User: The target is a pectinesterase inhibitor domain-containing protein from Linum tenue.

Target sequence: MEDLVGVSMKLTARNATRIVKRISRMLITRGAAMDPYCRHALGDCLELYADAKGELNDAAKDVFEYRDCFKANVEVSAAMDSASTCEDGFRERRYRSGHPLAVENEVFFRLTAVLLSFINMLHYN

Starting antibody Fv, with heavy (HC) and light (LC) chains each numbered sequentially: VH: QVQLQQSGAELMKPGASVKISCKATGYTSRRNTIEWVKQRPGHGLEWIGEILPNFDIIHYNEKFKGKATFTADKSSNTAYMQLSSLTSEDSAVYYCARNDNKDLSSKFYWGQGTSVTVSS VL: DIKMTQSPSSMYASLGERVTITCKASQDIENFLNWFQQKPGKSPKTLIYRTTNLMDGVPSRFSGSGSGQDYSLTISSLEYEDMGIYYCLQYFKLPYTFGSGTKLEIK

Folding the sequences together gives this model.
Amino acid sequence: MEDLVGVSMKLTARNATRIVKRISRMLITRGAAMDPYCRHALGDCLELYADAKGELNDAAKDVFEYRDCFKANVEVSAAMDSASTCEDGFRERRYRSGHPLAVENEVFFRLTAVLLSFINMLHYN
Amino acid sequence: QVQLQQSGAELMKPGASVKISCKATGYTSRRNTIEWVKQRPGHGLEWIGEILPNFDIIHYNEKFKGKATFTADKSSNTAYMQLSSLTSEDSAVYYCARNDNKDLSSKFYWGQGTSVTVSS
Amino acid sequence: DIKMTQSPSSMYASLGERVTITCKASQDIENFLNWFQQKPGKSPKTLIYRTTNLMDGVPSRFSGSGSGQDYSLTISSLEYEDMGIYYCLQYFKLPYTFGSGTKLEIK
């Protein structure tokens, strides 16, 4: 079980890192042509996924160094909320389809859900 | 209660370069953008560009590309603007402003300004 | 670039008078407009953000209105401390652009 948690954390953290880089690249290369709604929503998501990277790093320490699966669960849940909050930001600005992070948000949400499941299995065992 | 403190006035010769600092003191957030603005006597305000220091995202007004260069030192909460190849047209007061990019607001919190004078 | 046409360029008004300053954008800027006040020898001070919202500490006699391309700053009853130069700024698209300014003087 610890091996599955470790692989899942690594994959999830790498995915968050790729999302941060993708958002940064979009803002650098296309930011001048974006409307403020898109620039602002991407900026919110940039901060959320940067926070998620930190939360996943802390969760890894809490599982493997401190043996605290409850604290790790809280931290991964907070990271998961980054995807939901990012998605909600685009909905509030009436981007219904074709917004630039819809796929990234869905994938990250699913990765954190799987990670939470593995942490819960480790805790009860 | 973030305050911006800019470096002091500069007297410069044509062709030189100058580097203006803008230090934030107090609480800052990861989302803060530093805006740079030029004001010549009788010419109003002109946006030079912006830097988001924590992510190294920079936008220049095309008019100032090659003239202005933005950098930042996150450890000291200080942003910098370098002006190169100075001419008399670069004589102005230069402002930095903190822009809180939350909730689609663009609340500018202004530094005190830095006067640059380029002699002939 | 979005051009901001600010009017008037200067004006004289009496204490207690209602004052209106306008900015017209060269295209729809969807209310992404700020108003600033600059007193002689001082930095600009943000008065209003996103067309209608007062910054903390700004007197309630200041108000902003507008939509599309047409925006206004109103001072309901002019006070002596309101002398200075007023600027609008659009932040709908980069580069951000300011209006040319309105110098407000008291008779």

All structures and binding changes here are computational predictions, not observations.

What does HC asparagine 101 to leucine do?

Advisor: Asn101 hydrogen-bonds through its backbone to target His40. The mutation is computed to be unfavorable, and the mutant has no reliable placement. Leucine keeps that backbone, so the loop may prefer a polar side chain here.

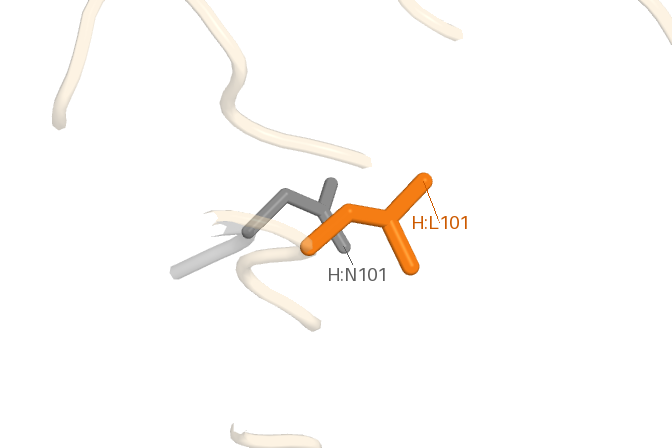
HC asparagine 101 to leucine, old side chain gray and new orange, with no target residue (blue in these close-ups) near enough to show. These views use one predicted model apiece and draw its polar contacts as dashes; the text goes by what most predictions agree on, which may be fewer bonds.

User: And LC leucine 94 to histidine?

Advisor: Leu94 rests against target Ala32. Histidine is computed to be strongly unfavorable. No dependable complex emerges, perhaps because a small polar ring covers alanine's methyl group poorly.

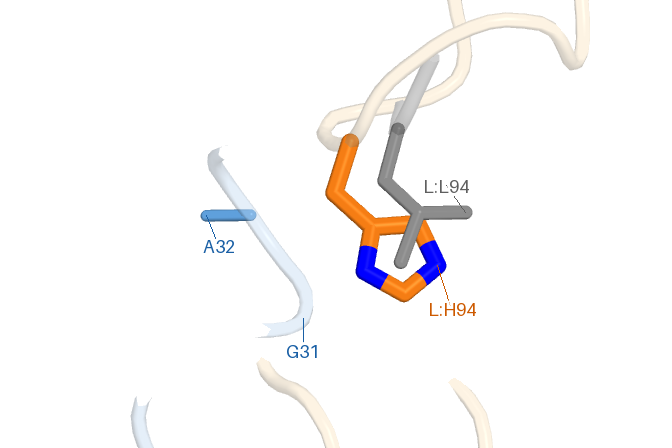
LC leucine 94 to histidine, beside target Gly31 and Ala32.

User: What about LC phenylalanine 92 to leucine?

Advisor: Phe92 lies against target Pro36, and its backbone hydrogen-bonds to target Arg39. The change is computed to be very unfavorable, leaving the binding geometry uncertain. Aromatic faces stack well on proline, so hydrophobicity alone may not suffice.

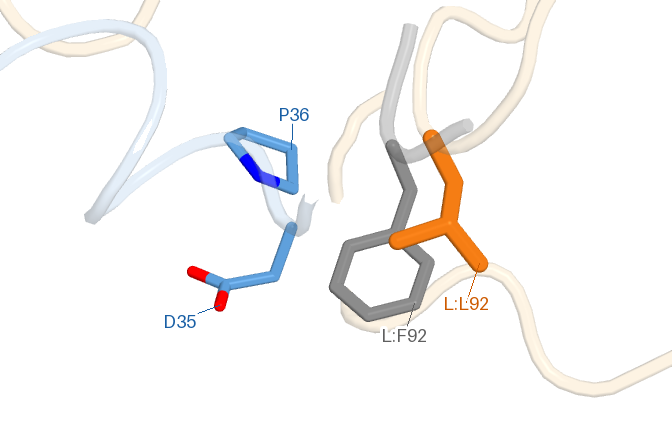
LC phenylalanine 92 to leucine, near target Asp35 and Pro36.

User: How does LC leucine 94 to tyrosine fare?

Advisor: This again replaces the leucine touching target Ala32. It is computed to be favorable and becomes the incumbent. Tyr94 reaches target Gly31 and Arg39 as well as Ala32, so broader coverage probably helps. Elsewhere, HC Arg31 gains hydrogen bonds to the target backbone, while HC Asn101 and LC Tyr91 lose their backbone bonds.

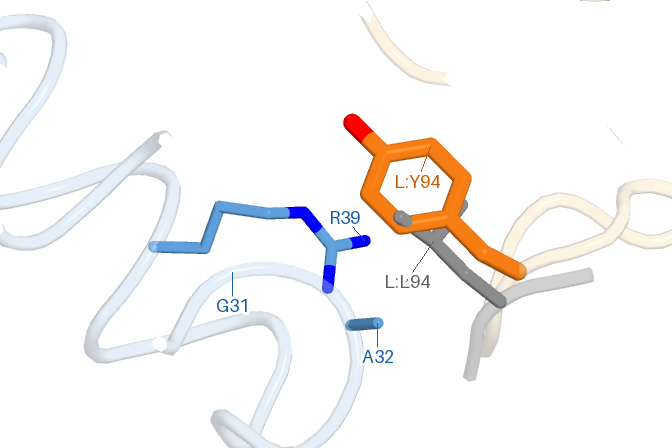
LC leucine 94 to tyrosine, with target Gly31, Ala32 and Arg39.

User: What happens with LC phenylalanine 92 to asparagine?

Advisor: The ring against target Pro36 goes, at the position whose backbone bonds to target Arg39. The result is computed to be highly unfavorable, with no trustworthy arrangement of the complex. A small amide presumably cannot replace an aromatic face.

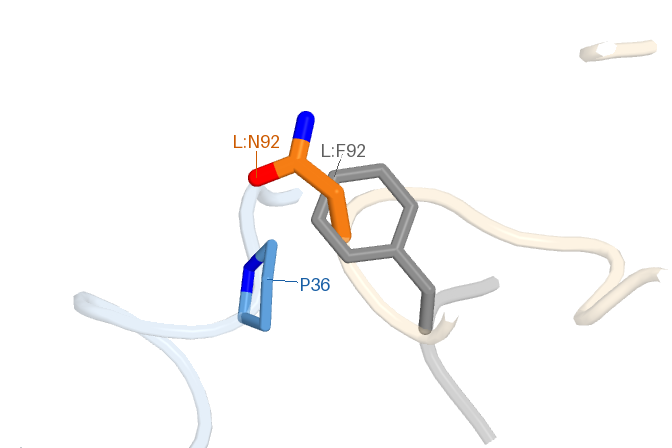
LC phenylalanine 92 to asparagine, beside target Pro36.

User: And LC glutamate 30 to aspartate?

Advisor: Glu30 touches and hydrogen-bonds to target Tyr37. Shortening it is computed to be neutral, so glutamate stays. Aspartate makes the same contacts, suggesting that either carboxylate can reach.

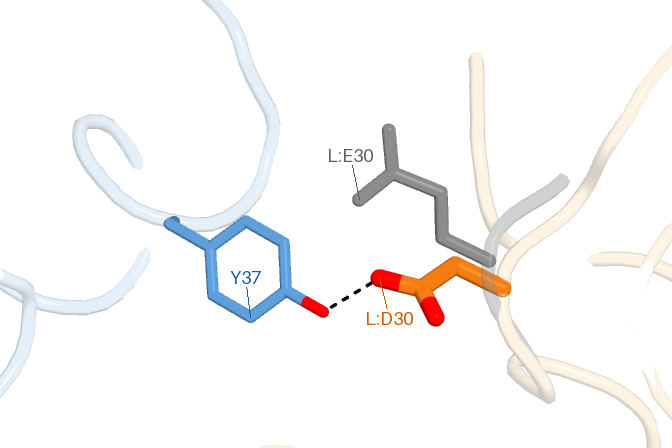
LC glutamate 30 to aspartate, beside target Tyr37.

User: What about HC proline 53 to threonine?

Advisor: Pro53 has no lasting contact with the target. Threonine is computed to be favorable and joins LC Tyr94 in the incumbent. It makes no steady contact either, but HC Arg31 gains a salt bridge to target Glu47 as HC Lys102 loses one. HC Asp103 gains a backbone bond to target Asp44, and LC Phe32 meets target His40. Removing proline may let the loops resettle, though the contacts do not establish the cause.

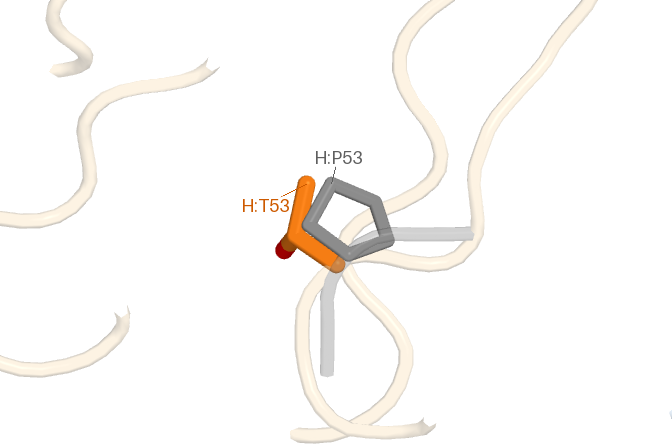
HC proline 53 to threonine, with no target residue near enough to show.

User: How about HC aspartate 103 to glycine?

Advisor: Asp103 forms a salt bridge with target Arg93 and a backbone bond to target Asp44, whose like charge lies close. The mutant is computed to be about level with the incumbent, which stands. Glycine keeps the backbone bond, and LC Glu30 picks up Arg93. Losing an attraction and a repulsion together may balance out.

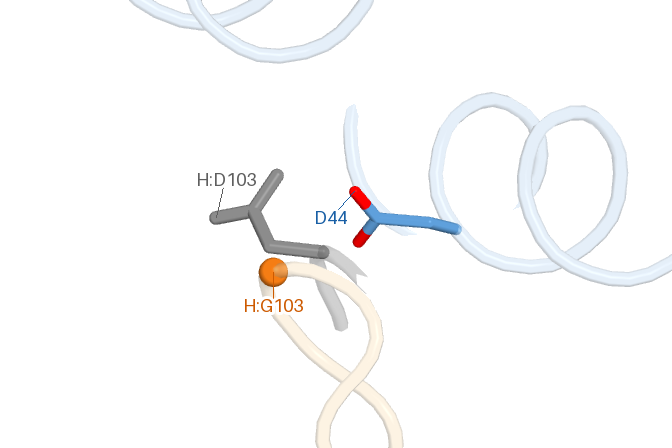
HC aspartate 103 to glycine near target Asp44, with the old binder overlaid on the new pose.

User: And HC leucine 52 to phenylalanine?

Advisor: Leu52 only grazes target Leu46. Phenylalanine is computed to be unfavorable. It brushes target Gly43, Leu46 and Glu47, while HC Arg31 loses Gly43 and trades its salt bridge with target Asp44 for one with Asp51. The extra bulk may unsettle neighbors without adding firm packing.

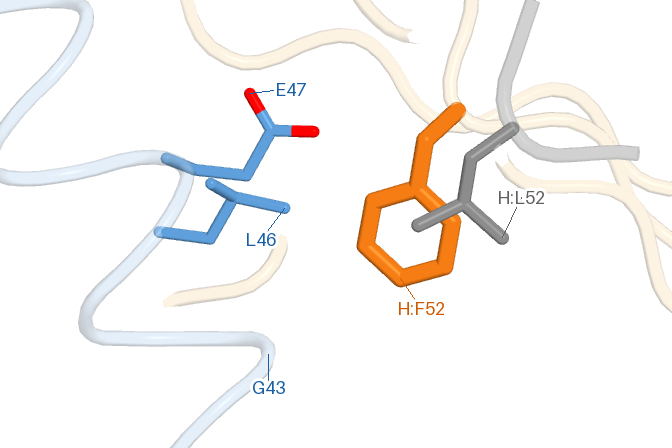
HC leucine 52 to phenylalanine, near target Gly43, Leu46 and Glu47.

User: What does HC arginine 31 to lysine do?

Advisor: Arg31 lies against target Gly43 and forms salt bridges with target Asp44 and Glu47. Although it preserves the charge, the swap is computed to be severely unfavorable. Lysine merely touches Glu47, without the salt bridges. Arginine's broad guanidinium group likely spans these acids as a single amine cannot.

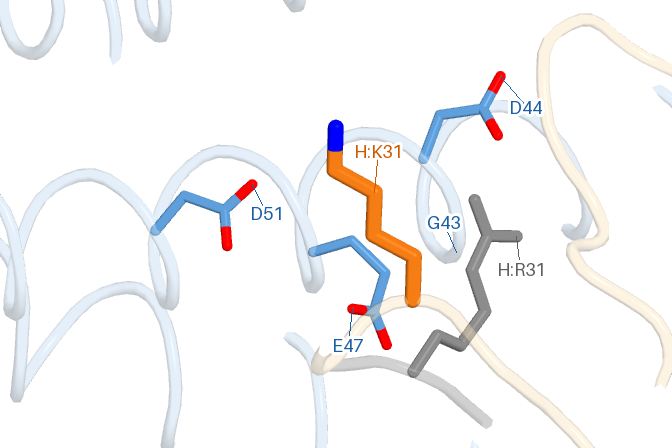
HC arginine 31 to lysine, with target Gly43, Asp44, Glu47 and Asp51.

User: What about HC histidine 59 to tyrosine?

Advisor: His59 hydrogen-bonds to the backbone of target Leu27. This mutation is computed to be favorable and enters the incumbent. Tyr59 keeps the bond and also covers target Gly31 and Ala32, while LC Tyr94 gives up Gly31 and gains a hydrogen bond to target Arg39. Such small residues probably leave room for a larger ring to lie close to the helix.

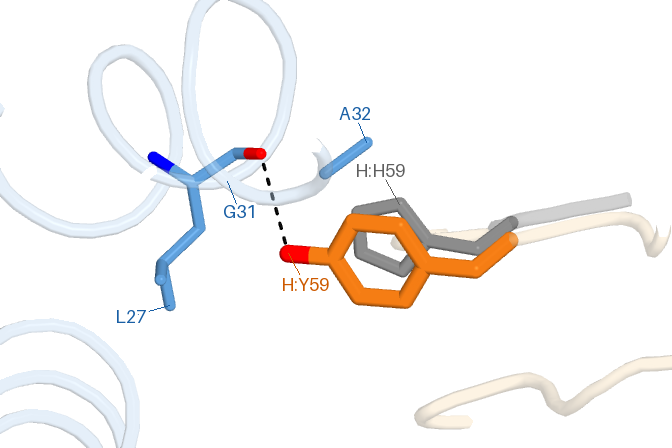
HC histidine 59 to tyrosine, with target Leu27, Gly31 and Ala32.

User: And HC asparagine 101 to glutamine?

Advisor: In the incumbent, Asn101 only skims target Asp44 and Glu47. Glutamine is computed to be neutral and is not kept. It makes the same faint contacts, consistent with a polar side chain suiting these acidic surroundings.

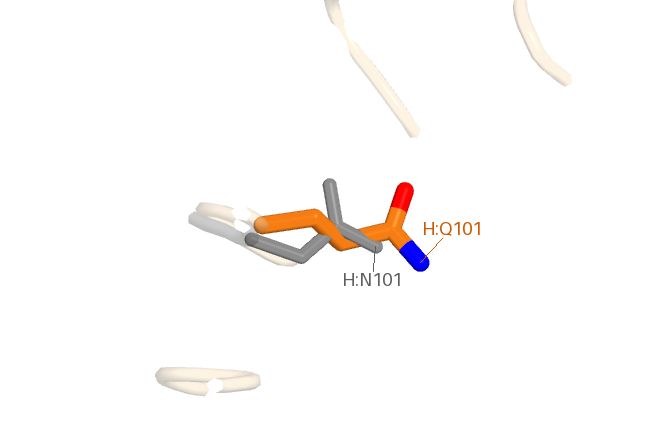
HC asparagine 101 to glutamine, with no target residue near enough to show.

User: How does HC phenylalanine 55 to histidine fare?

Advisor: Phe55 sits against target Val20, Leu46 and Ala50. The replacement is computed to be unfavorable. Histidine keeps Leu46 and hydrogen-bonds to target Glu47, but loses Val20 and Ala50, and HC Arg31 loses its salt bridge to Glu47. The new bond apparently cannot repay the lost hydrophobic packing.

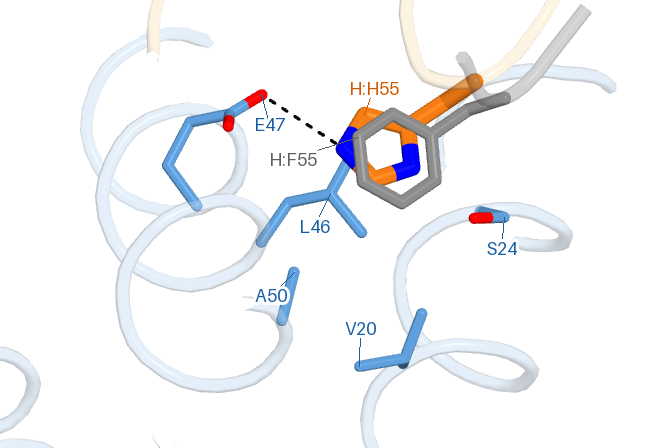
HC phenylalanine 55 to histidine, with target Val20, Ser24, Leu46, Glu47 and Ala50.

User: And HC phenylalanine 55 to asparagine?

Advisor: This removes the ring covering target Val20, Leu46 and Ala50, and is computed to be strongly unfavorable. Asparagine retains only Leu46, the antibody shifts, and HC Arg30 loses its packing against target Ala50 and Asp51. The patch seems to need a large nonpolar partner.

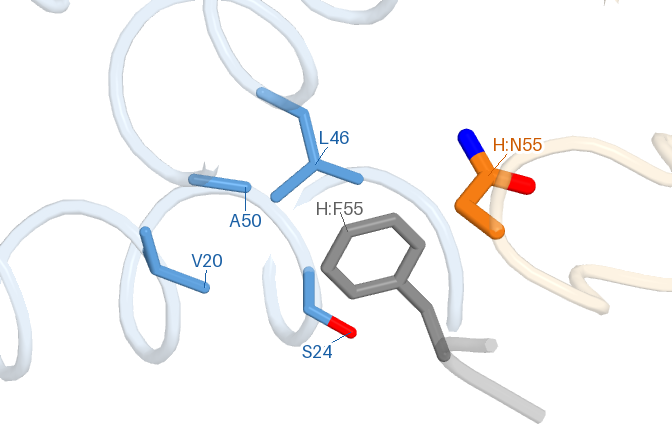
HC phenylalanine 55 to asparagine, with target Val20, Ser24, Leu46 and Ala50.

User: What about HC isoleucine 57 to methionine?

Advisor: Ile57 nestles against target Ser24, Leu27 and Ile28. Methionine is computed to be very unfavorable, and the mutant cannot be placed with confidence. Both are hydrophobic, so isoleucine's compact, branched shape may be what matters.

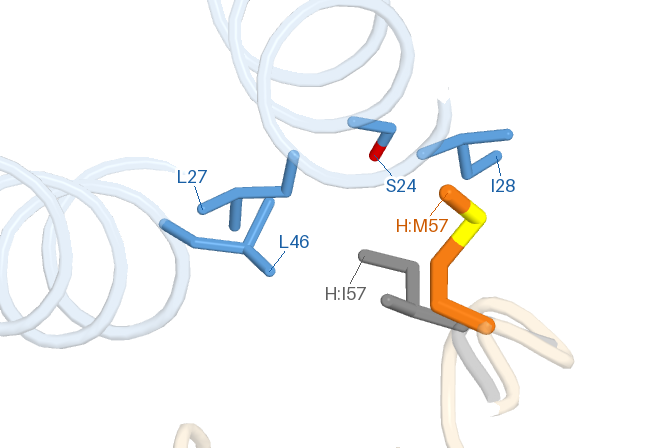
HC isoleucine 57 to methionine, overlaid on the earlier design's pose, with target Ser24, Leu27, Ile28 and Leu46.

User: And LC phenylalanine 92 to tryptophan?

Advisor: Phe92 still meets target Pro36 and bonds through its backbone to target Arg39. Tryptophan is computed to make little difference, so phenylalanine remains. Trp92 keeps both contacts and adds target Tyr37, while HC Arg31 loses packing against target Glu47. Given the leucine and asparagine results, an aromatic ring appears to be the requirement.

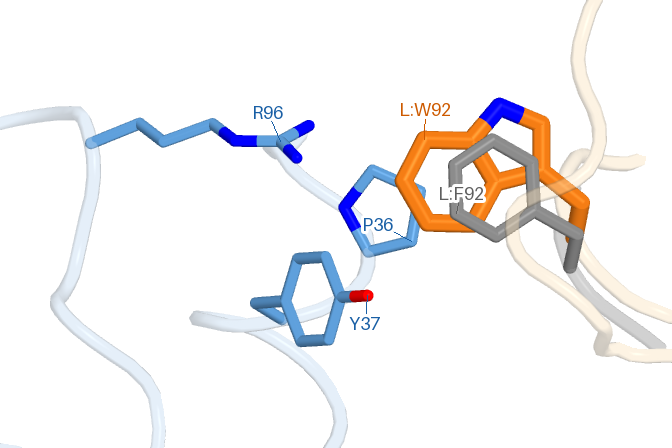
LC phenylalanine 92 to tryptophan, with target Pro36, Tyr37 and Arg96.

User: Which design is best overall, and what does this target want?

Advisor: The best combines LC leucine 94 to tyrosine, HC proline 53 to threonine and HC histidine 59 to tyrosine. Together they are computed to be strongly favorable relative to the start, with moderate confidence in the predicted interface.

Its sequence: VH: QVQLQQSGAELMKPGASVKISCKATGYTSRRNTIEWVKQRPGHGLEWIGEILTNFDIIYYNEKFKGKATFTADKSSNTAYMQLSSLTSEDSAVYYCARNDNKDLSSKFYWGQGTSVTVSS VL: DIKMTQSPSSMYASLGERVTITCKASQDIENFLNWFQQKPGKSPKTLIYRTTNLMDGVPSRFSGSGSGQDYSLTISSLEYEDMGIYYCLQYFKYPYTFGSGTKLEIK

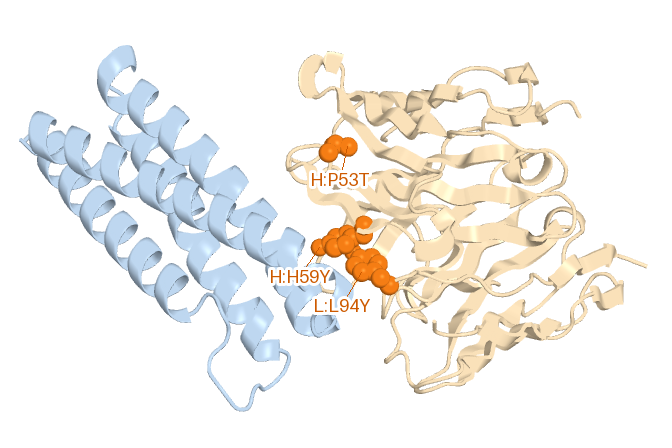
The whole final complex, target pale blue and binder pale orange, with side chains that differ from the start as orange spheres.

The predictions favor arginine at HC 31 for target Asp44 and Glu47, phenylalanine at HC 55 for target Val20, Leu46 and Ala50, and isoleucine at HC 57 for target Ser24, Leu27 and Ile28. They also favor tyrosines at HC 59 and LC 94 along target Gly31, Ala32 and Arg39, and an aromatic ring at LC 92 against target Pro36. Threonine at HC 53 seems to help indirectly. HC Arg30 pairs with target Asp51, and HC Leu104 and LC Phe32 cover target Tyr37 and His40, though these positions are untested.

Either acid is tolerated at LC 30, either amide at HC 101, and glycine at HC 103. The predictions argue against polar replacements at HC 55, histidine at LC 94, extra bulk at HC 52 and leucine at HC 101. They also disfavor swaps that keep charge or hydrophobicity but lose shape: lysine at HC 31, methionine at HC 57 and leucine at LC 92.